Editing a minibinder against a Nocardia TY-Chap domain

A methionine sits on a loop of the target, just past a tryptophan, a proline and a valine, offering a flexible, oily side chain to a partner. The target is the TY-Chap N-terminal domain-containing protein from Nocardia, possibly just one domain of it, and the binder is an 80-residue helical miniprotein.

Target sequence: MTDWGQFAEGLAEQLALLPSGAIVKIVAPGRFAQFAQDDDSLVAHLIGDEHLAPADRPVAERRRRIVDAGWRLPDVDHAGNWWIELPWPVMSNIYRQLAAMVVTGLRDGLGVRGPADLVYEAWNGKAGNAPMDLPLLGLPRGGVS

Starting binder: EYEYVKYGKTMAEKYEKGEEVEKEDLVIFLKMALNELPSEEDFEKLVKEVLEKQKDRKKFVKNLKEAREEALEYKRRYKQ

Here is the predicted structure of the unmutated complex.
Amino acid sequence: MTDWGQFAEGLAEQLALLPSGAIVKIVAPGRFAQFAQDDDSLVAHLIGDEHLAPADRPVAERRRRIVDAGWRLPDVDHAGNWWIELPWPVMSNIYRQLAAMVVTGLRDGLGVRGPADLVYEAWNGKAGNAPMDLPLLGLPRGGVS
Amino acid sequence: EYEYVKYGKTMAEKYEKGEEVEKEDLVIFLKMALNELPSEEDFEKLVKEVLEKQKDRKKFVKNLKEAREEALEYKRRYKQ
Repeated sequence: MTDWGQFAEGLAEQLALLPSGAIVKIVAPGRFAQFAQDDDSLVAHLIGDEHLAPADRPVAERRRRIVDAGWRLPDVDHAGNWWIELPWPVMSNIYRQLAAMVVTGLRDGLGVRGPADLVYEAWNGKAGNAPMDLPLLGLPRGGVS
Repeated sequence: EYEYVKYGKTMAEKYEKGEEVEKEDLVIFLKMALNELPSEEDFEKLVKEVLEKQKDRKKFVKNLKEAREEALEYKRRYKQ
């Protein structure tokens, strides 16, 4: 079992090692953050309102926290999700900043209580959707690939 | 091109531009190399190229040694 700080550290370390084609989802009940690693970029999404039940949509104060963390506003190019796109490669400090953004989004924006509520799913779309083990996340693997 | 090669070259370029590169960057670099299983010869050539671009070569060597220990522990635990 990890706390949010341990989760952020493991997430930063794991995201830095994603091969091209990697797709990763961090899943809580009705909520997600997800990542896509390509040859020259890493895109991160945080679930947007159009994918949330109305009762789960963040109120203005929580939306501000998501914005202040650095997430770009949802748009159609990102399937209605909050997003950020990073060039690849970036150095370790940038992965730590992204992991902090993910924690703020999940905990403070979306009300996820702790990393104990999280599972992960991961696969590589350039390798026949082969599932990926991501042990540095410190999370159990979810049931959907 | 192997991802560790691109990462190593980017790391070397950041040092030339005066940007700080941390031991954790070396850990990432080495973990990538362990995941991609390059030949020892190719890996050593890239490490020499990166070293030649460092302003403080003694610090780089110390950090590389420490980062290698961390990356090998990662391999023993997760990558068998």

All structures and binding changes here are computed, reflecting how a model judges each variant's interface, and none is measured. Each mutant is made from, and compared with, the best design so far, called the template. Edits always refer to the binder.

What does M32Y/Y78K, in helices 2 and 4, do? Result: The pair is computed to be strongly unfavorable. In the template, Met32 rests against the target's Trp88, and Tyr78 against its Pro135 and Leu136. The mutant cannot be placed reliably. Added bulk at 32 or a charge replacing the ring at 78 could be responsible.

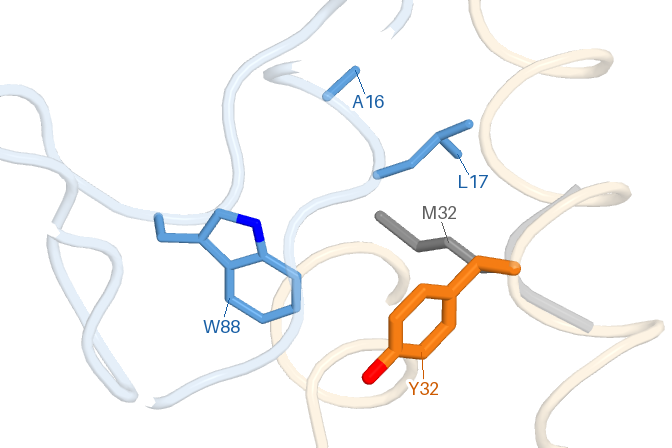
M32Y laid onto the template's pose near Ala16, Leu17 and Trp88, with the old side chain gray, the new one orange and target residues blue. The close-ups each come from a single predicted structure, whose polar contacts are dashed; the text goes by what most predictions agree on, which may be fewer bonds.

How does D25L, in helix 2, fare? Result: It is predicted to bind far worse. Asp25 lies against the target's Met91 and hydrogen-bonds to its Ser92, including the backbone. Leucine cannot make such bonds, which probably explains why no convincing pose emerges.

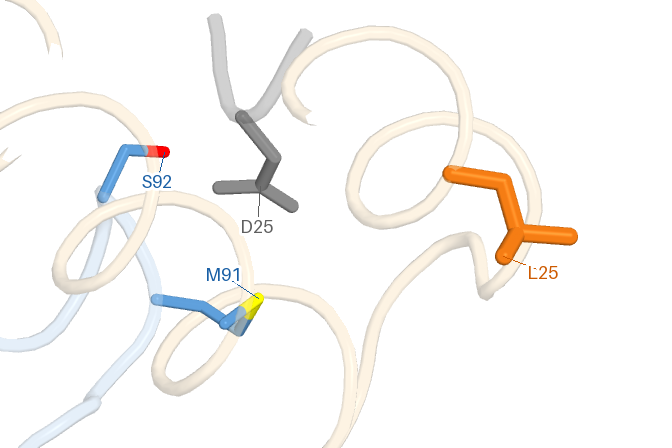
D25L laid onto the template's pose beside the target's Met91 and Ser92.

What follows from K14R in helix 1? Result: This mutant outperforms by a wide margin in silico and becomes the template. Both lysine and arginine pack against the target's Met91, so the contacts alone do not explain the gain. Arginine's broad, flat tip may cover the methionine better.

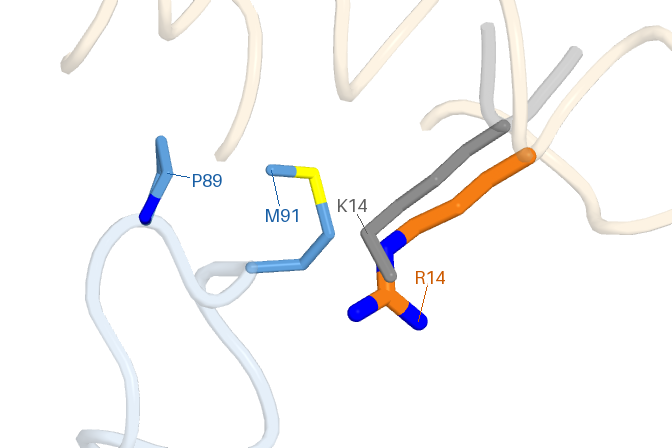
K14R with the target's Pro89 and Met91.

And K6R, earlier in that helix? Result: Predicted binding is much worse. Lys6 forms a salt bridge with the target's Asp40 and leans on its Trp88. Arginine keeps both and adds hydrogen bonds to the backbones of Asp39 and Trp88. The loss is unexplained, and shows that extra contacts need not improve a design.

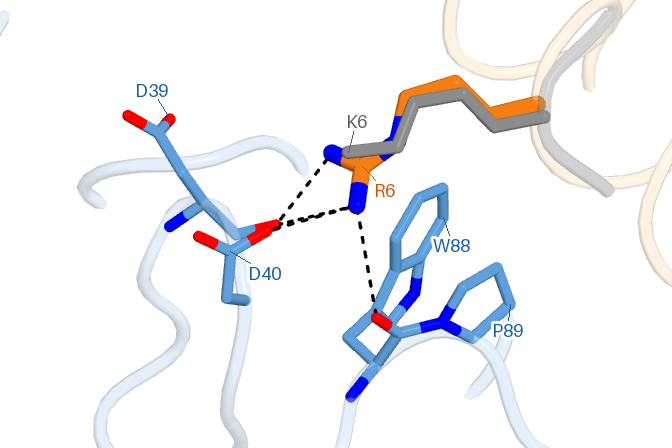
K6R with the target's Asp39, Asp40, Trp88 and Pro89.

What happens with Y74L in helix 4? Result: It underperforms badly in silico. Tyr74 packs against the target's Leu17 and Leu136, whereas the mutant has no dependable pose. Leucine is hydrophobic but may lack the reach to span that patch.

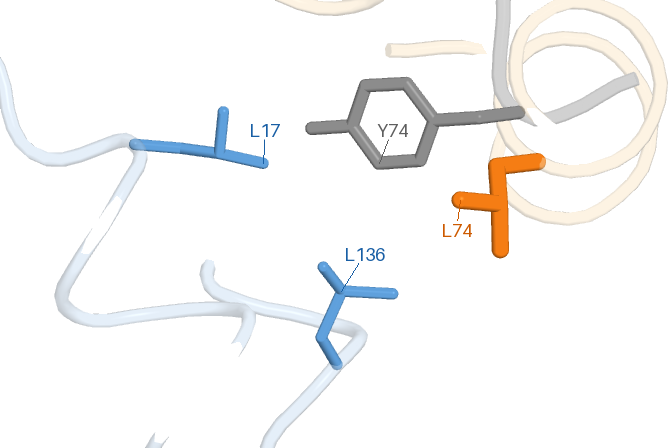
Y74L with the target's Leu17 and Leu136.

How does R14V, in helix 1, compare? Result: The edit is computed to be highly unfavorable. Arg14 lies on the target's Met91, and with valine the model finds no trustworthy arrangement. Since lysine and arginine both reach the methionine, length plausibly matters here.

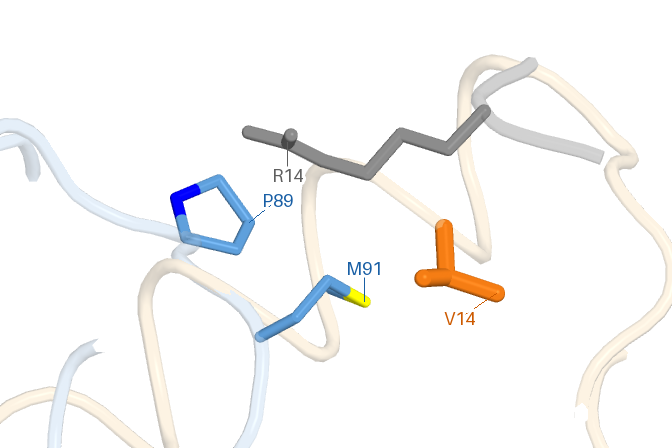
R14V laid onto the template's pose near the target's Pro89 and Met91.

What about M32V in helix 2? Result: It is predicted to bind worse. In this template Met32 only grazes the target's Ala16 and Trp88, and valine just brushes Leu17 instead. Elsewhere, the binder's Tyr7 gains contact with Trp88, and its Glu70 is no longer near the target's like-charged Glu13. Neither change explains a loss, though valine's poor fit in helices might.

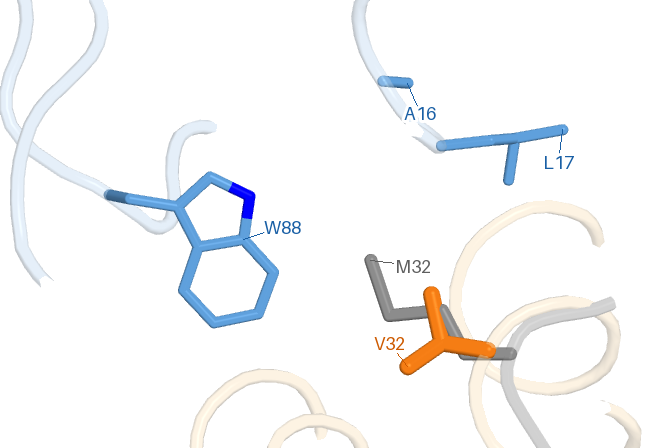
M32V with the target's Ala16, Leu17 and Trp88.

What does E22S/D25E, in helix 2 and the loop before it, do? Result: The mutant underperforms severely in silico, with no reliable pose. Serine cannot keep Glu22's salt bridge to the target's Arg96, and glutamate may be too long for Asp25's hydrogen bonds to its Ser92. Either edit could be the cause.

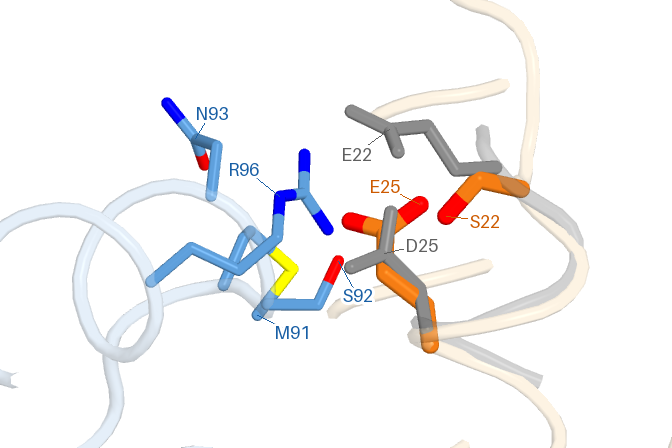
E22S/D25E laid onto the template's pose near the target's Met91, Ser92, Asn93 and Arg96.

How does E22Q/K31F, in the same region, turn out? Result: Binding is predicted to be far worse. Glutamine removes the charge facing the target's Arg96, while a rigid ring replaces the flexible Lys31 that lies on its Leu17. The placement is uncertain, and the two effects cannot be separated.

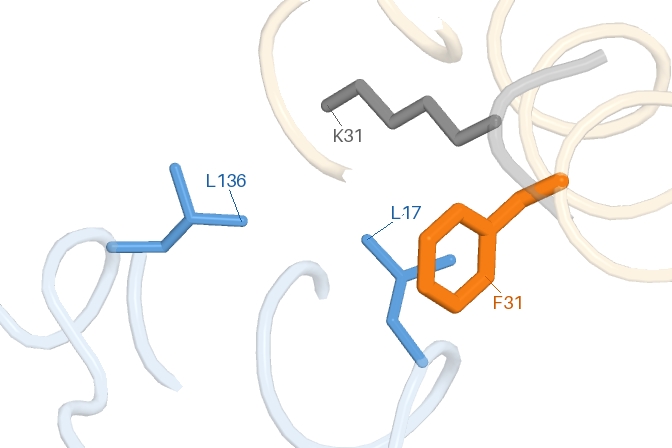
K31F with the target's Leu17 and Leu136.

What comes of Y74N in helix 4? Result: It is computed to be very unfavorable. Where tyrosine covers the target's Leu17 and Leu136, the small, polar asparagine only skims Leu136. Together with the leucine mutant, this suggests the patch needs a large side chain.

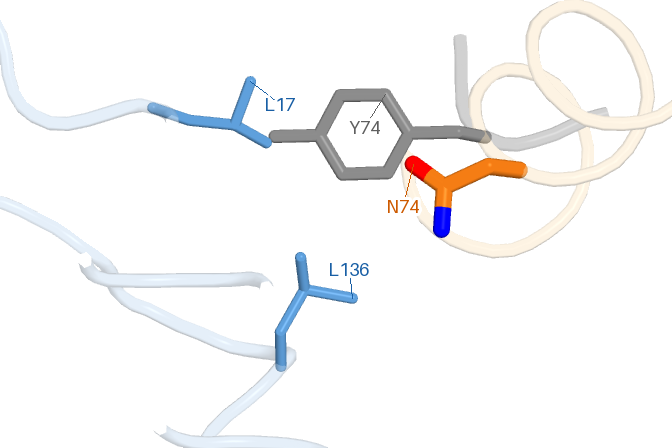
Y74N with the target's Leu17 and Leu136.

How does K6I, in helix 1, perform? Result: It falls far short of the template in silico. Isoleucine cannot reproduce Lys6's salt bridge to the target's Asp40, and no credible pose appears. Arginine keeps that bridge and also loses, so charge alone seems insufficient, and lysine's slender shape may count.

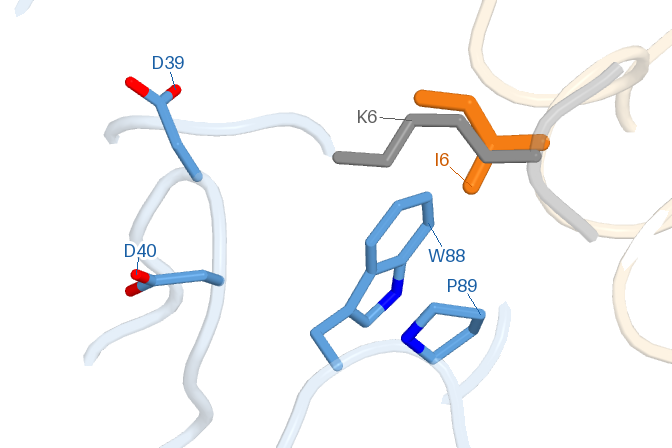
K6I with the target's Asp39, Asp40, Trp88 and Pro89.

What is the effect of E3D, near the start of helix 1? Result: The mutant is predicted to bind much worse. Aspartate packs on the target's Trp88, as glutamate does, but contacts shift elsewhere. The binder's Tyr2 now touches the target's Leu17 and bonds to its backbone, while Tyr74 leaves Leu17 and Tyr7 loses its hydrogen bond to the target's Val90 backbone. These shifts may account for the loss.

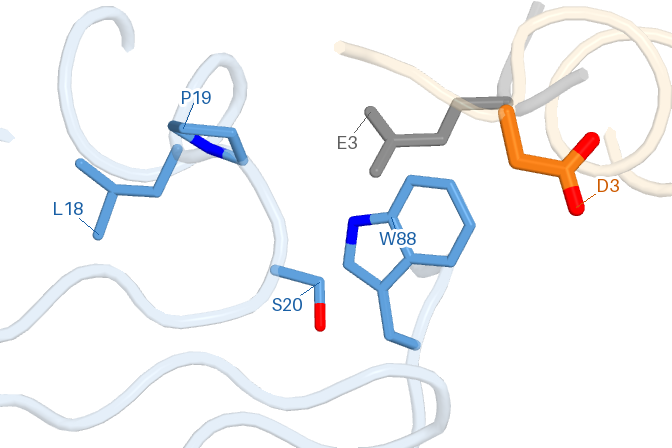
E3D with the target's Leu18, Pro19, Ser20 and Trp88.

And T10Q/E22Q, in helix 1 and the following loop? Result: This combination is computed to be markedly unfavorable, and its pose is unresolved. The compact Thr10 nestles against the target's Pro89 and Met91, where glutamine may crowd. Glu22's charge pairing with the target's Arg96 is also removed, so neither edit can be singled out.

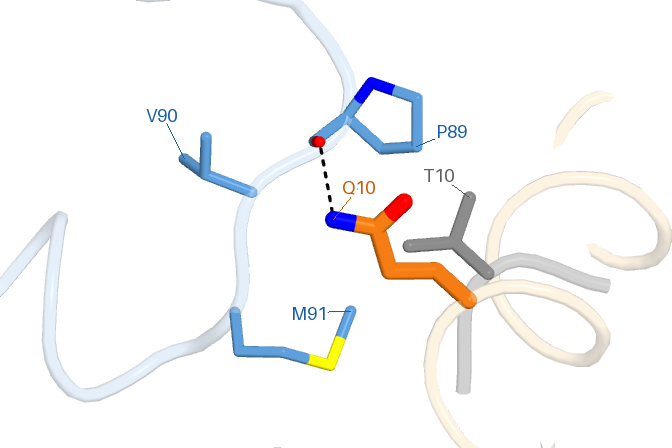
T10Q with the target's Pro89, Val90 and Met91.

How does E3N/E24D, in helices 1 and 2, compare? Result: It outperforms in silico, and both edits enter the template. Asn3 keeps the packing against the target's Trp88, now without a charge. Glu24 only grazes the target's Ser92 and Arg96, whereas Asp24 forms a salt bridge with Arg96. Either change could supply the gain.

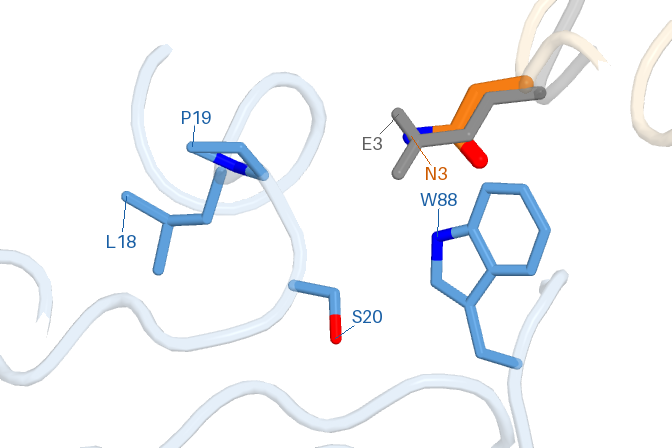
E3N with the target's Leu18, Pro19, Ser20 and Trp88.

What does K75F, in helix 4, do? Result: It is predicted to bind worse. Neither side chain makes lasting contact with the target, so the contacts offer no explanation. An oily ring replacing a charge may suit the binder's own surface less well.

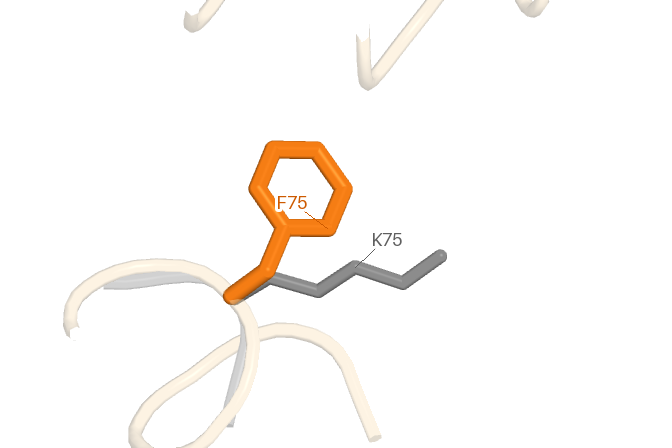
K75F, with no target residue close enough to be drawn.

What follows from M11I in helix 1? Result: The edit is computed to be favorable and is carried forward. Met11 packs against the target's Met91, while isoleucine touches it only lightly. Less contact does not obviously explain a gain, but the shorter side chain may leave room for its neighbors.

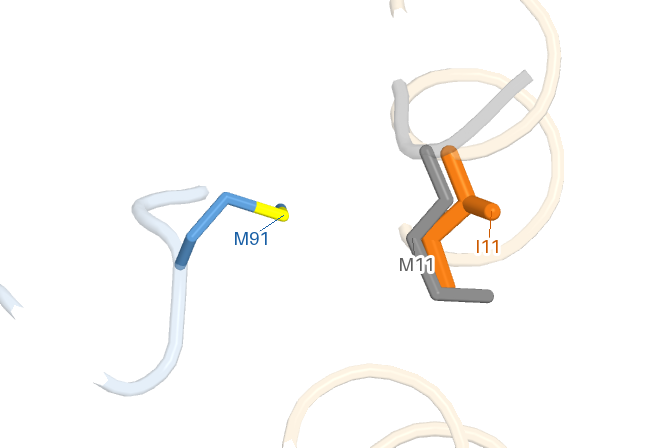
M11I with the target's Met91.

How does D24E, in helix 2, fare? Result: Predicted binding is essentially unchanged, and the template keeps Asp24. Glutamate gives up the salt bridge with the target's Arg96, rests on its Ser92 and comes near its like-charged Glu13. That bridge thus seems dispensable, hinting that Asn3 drives the earlier paired gain, although the template has since changed at position 11.

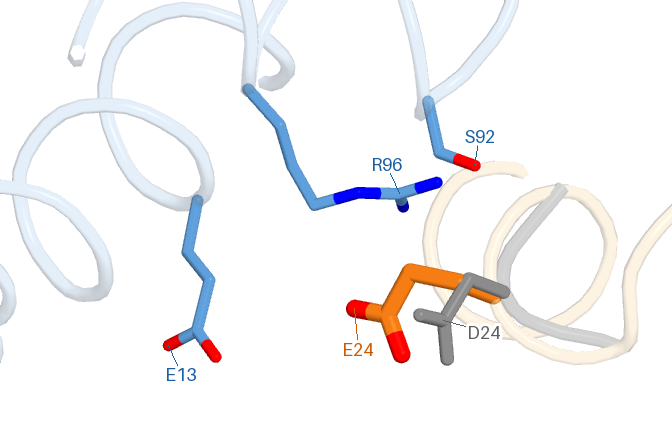
D24E with the target's Glu13, Ser92 and Arg96.

The best design overall carries E3N/M11I/K14R/E24D. It is predicted to bind far better than the starting binder, with a confidently modelled interface.

Final binder: EYNYVKYGKTIAERYEKGEEVEKDDLVIFLKMALNELPSEEDFEKLVKEVLEKQKDRKKFVKNLKEAREEALEYKRRYKQ

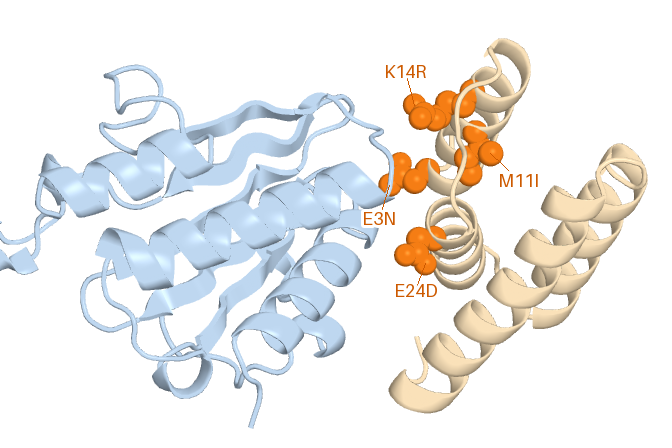
The final complex, with the target pale blue, the binder pale orange and side chains that differ from the start as orange spheres.

The predictions favor a binder that surrounds the target's loop from Trp88 to Met91. Against Trp88 they prefer lysine at 6 and, tentatively, neutral asparagine at 3. Around Met91 they prefer a long arginine at 14 and isoleucine at 11. Thr10 and Tyr7 also pack on this loop, with Tyr7 bonding to the Val90 backbone, though neither is tested alone.

On the target's helices, the predictions favor Asp25 hydrogen-bonding to Ser92 and probably an acidic Glu22 facing Arg96, while either acid serves at 24. The target's hydrophobic patch of Leu17, Pro135 and Leu136 appears to want large rings, most clearly Tyr74 and less certainly Tyr78. The binder's Ile28 and Lys31 add packing on the target's Ala16 and Leu17, respectively.

The changes to avoid, by these predictions, are shrinking positions 14, 32 or 74, putting a hydrophobic residue at 25 or 75, placing aspartate at 3, and exchanging Lys6 for either arginine or isoleucine.